A surface that mixes exposed hydrophobic side chains with charged ones poses a chemical problem: a binder must cover the greasy patches without stripping water from polar groups it cannot pair. The site on this bacterial Imm33-like domain-containing protein was such a surface, with aromatic and aliphatic residues on its strands and acidic residues scattered around them.

Target sequence: MQNDPSEICRRFDKVYLPPDAEQKVGIALGSLGNVPLHAVRIHPENGTSGWYIYGGEHSTDADFYQPLHVAHLAESCPDIVPYLALPPGWRVLLAPDYEDVWFDSELLKSVTDGS

Starting design, a helical minibinder of 68 residues: HPKIEKIKRLIKTMKTGQEFLEINMMARALQKELPGNKEVDSLLKEARSKNTKKELSEYKKNPFYHFQ

Computed backbone of the complex, before any changes:
Amino acid sequence: MQNDPSEICRRFDKVYLPPDAEQKVGIALGSLGNVPLHAVRIHPENGTSGWYIYGGEHSTDADFYQPLHVAHLAESCPDIVPYLALPPGWRVLLAPDYEDVWFDSELLKSVTDGS
Amino acid sequence: HPKIEKIKRLIKTMKTGQEFLEINMMARALQKELPGNKEVDSLLKEARSKNTKKELSEYKKNPFYHFQ
């Protein structure tokens, strides 16, 4: 099964918050050859779209994520581009023949609520 | 139900993103086998919440501020 942009927009019709092309995602470029592909969106901060993208295993290394402008994301990770208009709080999990997309309120709690 | 018990055990020891993928896939498949089963729905939510909490502190370390 595939979720093209029109199906995704229809499924989430009321929640369409595309990032600005000049905003950045955090993307673990060296991990994208691994399965599965993860994308999560937290609240945007200055210059960020809130998106963090990795493949395979998440890492706590400080240099795991690199900044990439949204405008260039299709060149590095085209499979995730149809999901980018999902608002903060949404998570995407992709693997061969597998797609899961869900809202996770935990994504919204820590970064902006942190003291 | 043996699949439910297996998922419960896997959630307790879940540490990696690969383990999370497997648990999420198992729970989703079990939802299809047992439509409307509230225990299965709850297990899926538990796994997702546990996974997100493990990752969230790392998103707080926003790498963009170091590359301006």

All structures and all shifts in binding described here came from computation, and none was checked by experiment. Each mutant was made from the incumbent, the best design up to that point, and compared with it.

## Mutant 1: position 28

The first mutation was R to K at position 28, in helix 2, where the arginine formed a salt bridge with target D100. Predicted affinity was about the same, and the arginine stayed. Lysine made the same bridge, suggesting that either positive side chain could serve.

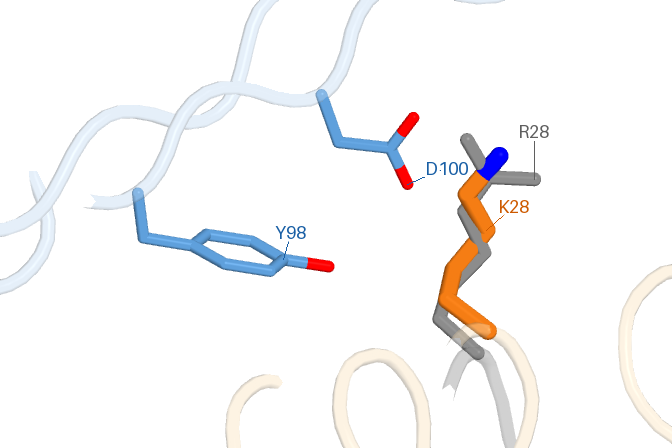
R to K at position 28 near target Y98 and D100, with the old side chain gray, the new one orange and target residues blue. Only one of the repeated predictions is pictured each time, with dashes for its possible hydrogen bonds; the text counts only contacts that most of the models share.

## Mutant 2: position 21

L to F at position 21 enlarged a helix 2 residue that rested against target P36, L93 and Y98. Computed binding went up, and this mutant became the incumbent. The ring kept those partners and also reached target A95, probably filling the hydrophobic patch more completely.

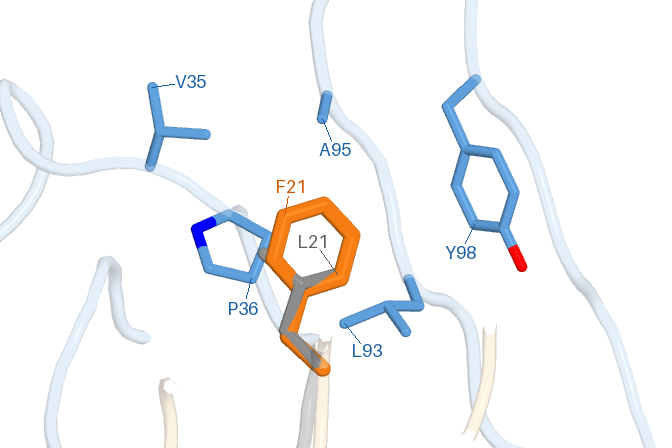
L to F at position 21, with target P36, L93, A95 and Y98.

## Mutant 3: position 59

In helix 3, Y to M at position 59 replaced a ring that touched target V40, Y52, H58 and Y65. Predicted affinity was far higher, and the mutation was carried forward. Methionine retained only target Y52, while binder N62 gained a hydrogen bond to the target D61 backbone and binder Q68 met target T48. A slimmer, flexible nonpolar chain may have let the neighboring segment settle better.

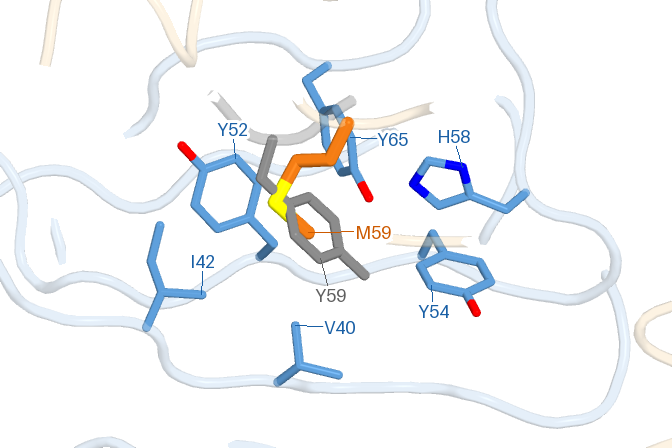
Y to M at position 59, with target V40, Y52, H58 and Y65.

## Mutant 4: position 55

E to V at position 55 removed a helix 3 glutamate that lay against target Y54 and H58, hydrogen-bonded to the former and formed a salt bridge with target R91. The mutant ranked higher and took over as incumbent. Valine still touched both rings, and binder N51 now hydrogen-bonded to target R91. Burying the carboxylate may have cost more than its polar bonds repaid.

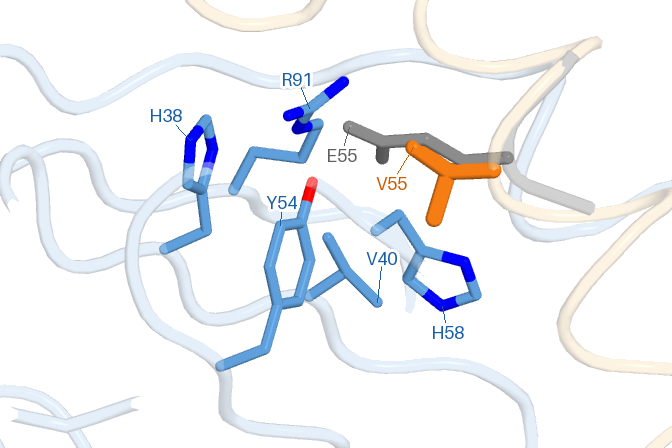
E to V at position 55, with target Y54, H58 and R91.

## Mutant 5: position 58

A turn further along, E to L at position 58 replaced a glutamate that hydrogen-bonded to target H58 and touched target T60. Computed binding went down, so the glutamate remained. Leucine leaned on the histidine without a hydrogen bond, and binder V55 lost contact with that ring. This polar loop seemed to prefer a polar partner.

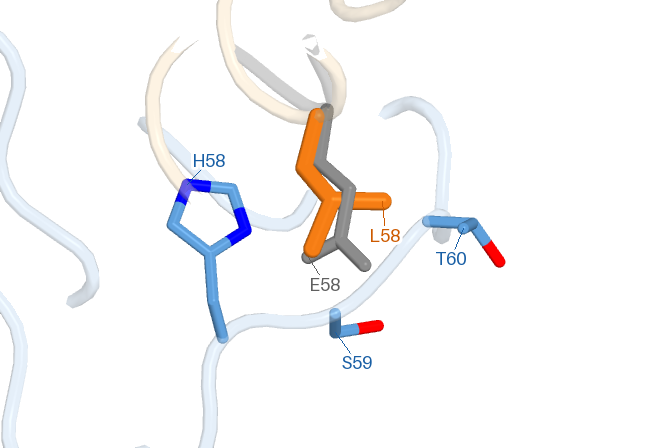
E to L at position 58, with target H58, S59 and T60.

## Mutant 6: position 18

Q to D at position 18 altered a helix 2 residue joined to target E57 by a backbone hydrogen bond. The ranking hardly moved, and the incumbent stood. Aspartate brought a like charge near that glutamate but preserved the bond, which presumably depended little on the side chain.

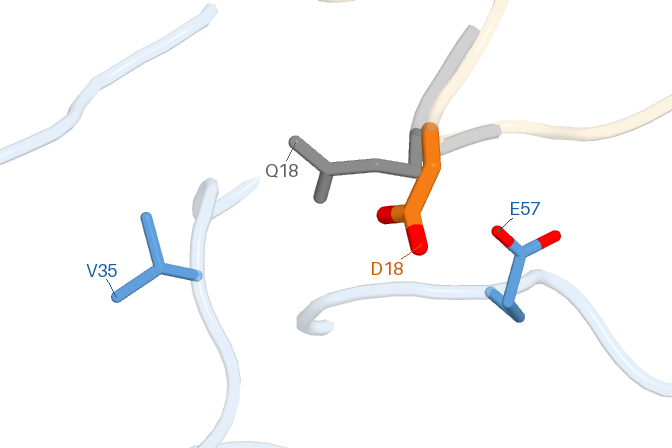
Q to D at position 18, with target V35 and E57.

## Mutant 7: position 20

Also in helix 2, F to P at position 20 exchanged a ring seated against target H38 and W102. Predicted affinity was far lower, and the mutation was dropped. Proline made no lasting contact with the target, and new hydrogen bonds from binder T16 did not compensate. The lost aromatic packing and proline's tendency to distort helices could both have contributed.

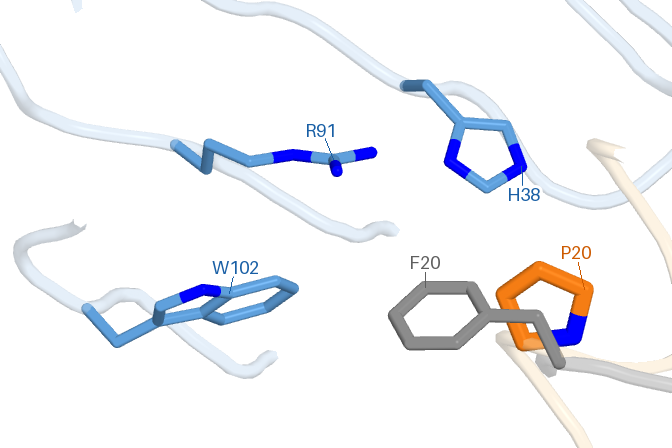
F to P at position 20, with target H38, R91 and W102.

## Mutant 8: position 68

Q to S at position 68 shortened the binder's terminal residue, which touched target T48 and hydrogen-bonded to the target E45 backbone. Computed binding held level, leaving the incumbent in place. Serine only grazed target N46 and T48, so the contacts of this chain end were probably worth little.

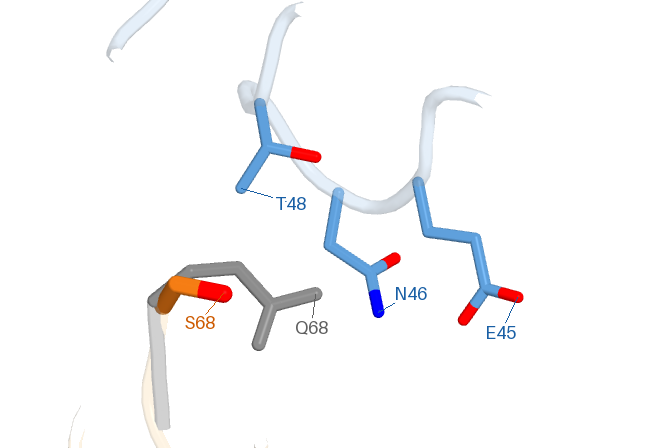
Q to S at position 68, with target E45, N46 and T48.

## Mutant 9: position 21

F to L at position 21 restored the starting residue where the ring covered target P36, L93, A95 and Y98. This mutant ranked lower, and phenylalanine was retained. Leucine reached the same residues this time, so the partners alone did not explain the difference. Both comparisons were consistent with the larger ring covering them more fully.

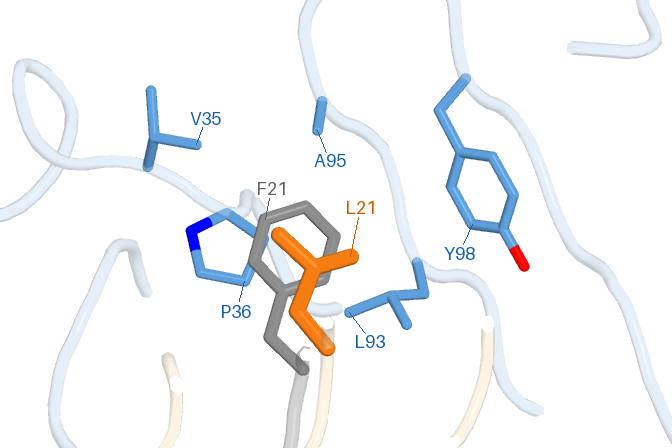
F to L at position 21, with target P36, L93, A95 and Y98.

## Mutant 10: position 17

G to A at position 17 added a methyl group where helix 2 made a backbone hydrogen bond to target E57. With predicted affinity lower, glycine stayed. The bond survived and the methyl pressed against the glutamate, perhaps crowding a close approach between the chains.

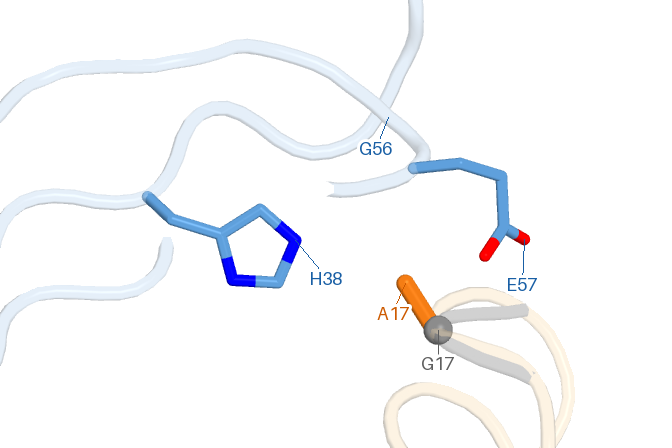
G to A at position 17, with target H38, G56 and E57.

## Mutant 11: position 49

In helix 3, S to L at position 49 replaced a serine hydrogen-bonded to target E106. The mutant ranked alongside the incumbent and was not adopted. Leucine lay against the same glutamate, apparently trading a polar bond for packing of similar value.

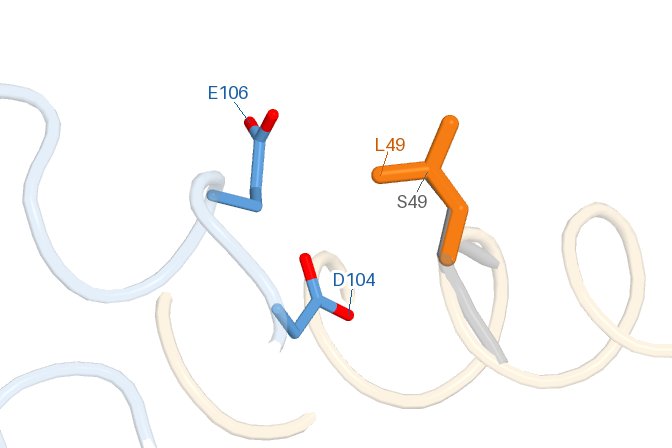
S to L at position 49, with target D104 and E106.

## Mutant 12: position 56

L to M at position 56 changed a helix 3 residue in contact with target L107. Computed binding was essentially unchanged, and leucine was kept. Methionine held that contact and extended to target I42, but the added reach may have been offset by the cost of ordering a more flexible chain.

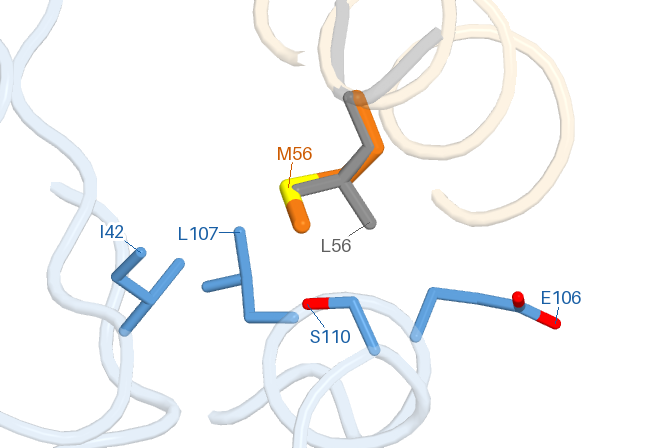
L to M at position 56, with target I42 and L107.

## Mutant 13: position 24

N to H at position 24 put a ring in place of a helix 2 amide that hydrogen-bonded to target Y98 and D100. Predicted affinity stayed similar, so the incumbent remained. Histidine touched target L93, Y98, D100 and W102 and still bonded to the tyrosine. The bond to the aspartate disappeared, however, and binder F21 lost target L93, possibly cancelling the gains.

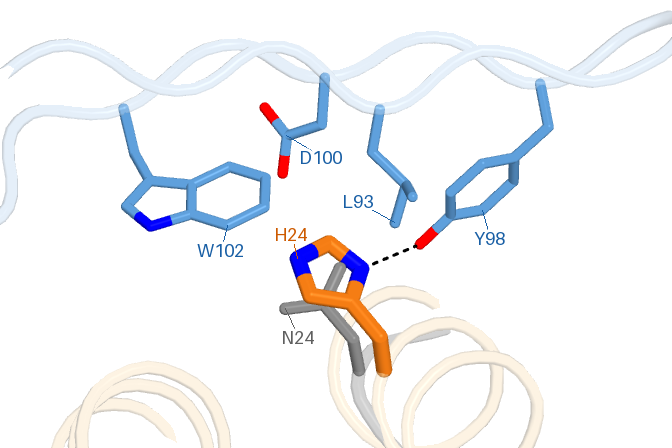
N to H at position 24, with target L93, Y98, D100 and W102.

## Mutant 14: position 64

In helix 4, F to W at position 64 enlarged a ring lying across target V25, G26, Y52 and P67. Computed binding went down, and the mutant was set aside. Tryptophan met the same residues, leaving no clear explanation in the contacts. Its bulk may have fitted this surface less comfortably.

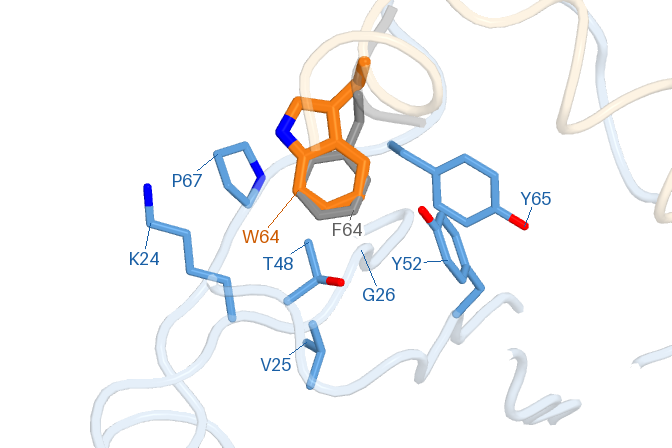
F to W at position 64, with target V25, G26, Y52 and P67.

## Mutant 15: position 59

M to Q at position 59 substituted a polar chain of similar length for the methionine, which in the incumbent touched target I42 and Y52. The result ranked lower, and methionine stayed. Glutamine contacted target Y52 and Y65 and hydrogen-bonded to the latter. Taken with the tyrosine comparison, this suggested a site suited to a side chain both slender and nonpolar.

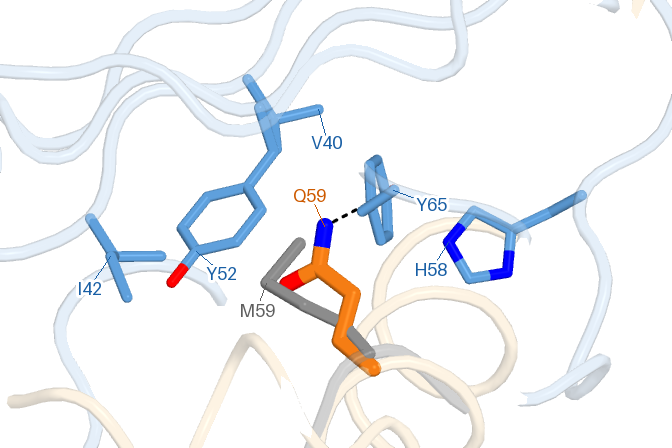
M to Q at position 59, with target I42, Y52 and Y65.

## Mutant 16: position 25

M to K at position 25 introduced a charge where helix 2 rested on target Y98. Predicted affinity showed little change, and the mutation was not kept. Lysine touched the same ring, probably using its hydrocarbon stem much as methionine had.

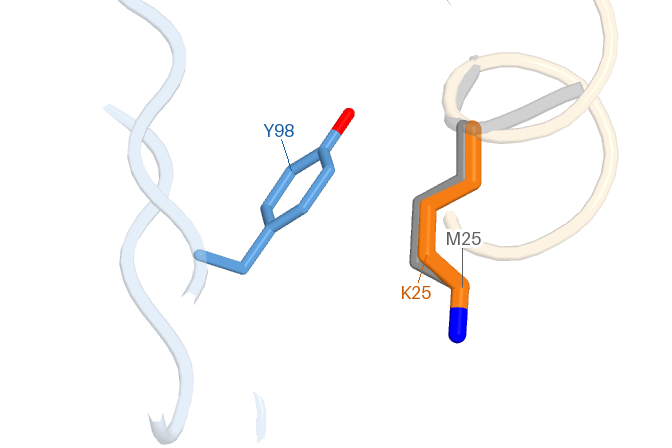
M to K at position 25, with target Y98.

## The resulting design

The best design overall was mutant 4, which combined L to F at position 21, E to V at position 55 and Y to M at position 59. Its predicted affinity was far higher than the starting design's, and its interface was modelled with confidence.

Final sequence: HPKIEKIKRLIKTMKTGQEFFEINMMARALQKELPGNKEVDSLLKEARSKNTKKVLSEMKKNPFYHFQ

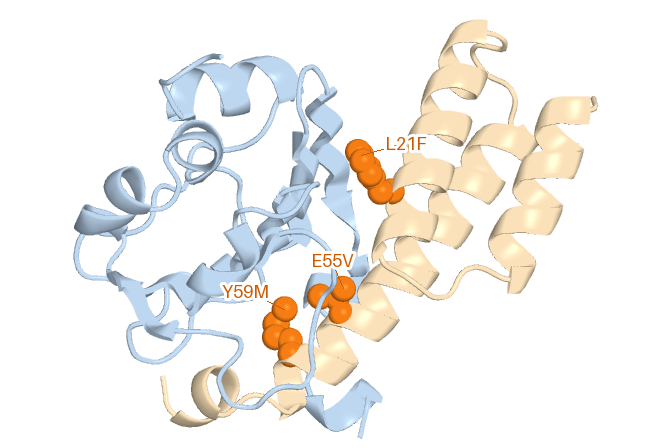
The whole final complex, with the target pale blue, the binder pale orange and side chains that differ from the start as orange spheres.

## What the predictions favored

On binder helix 2, the predictions favored phenylalanine at position 20 against target H38 and W102, another at 21 over the patch around target L93, and glycine at 17 beside target E57. On helix 3, they favored a compact nonpolar residue at 55, a slender nonpolar one at 59, and a glutamate at 58 able to hydrogen-bond to target H58. Phenylalanine suited position 64 in helix 4. Binder positions 18, 24, 25, 28, 49, 56 and 68 each tolerated the one alternative tried.

The choices to avoid, by the same predictions, were proline at 20, added bulk at 17 or 64, leucine at 21 or 58, glutamate at 55, and tyrosine or glutamine at 59. A side chain's size and polarity appeared to matter more than how many target residues it touched.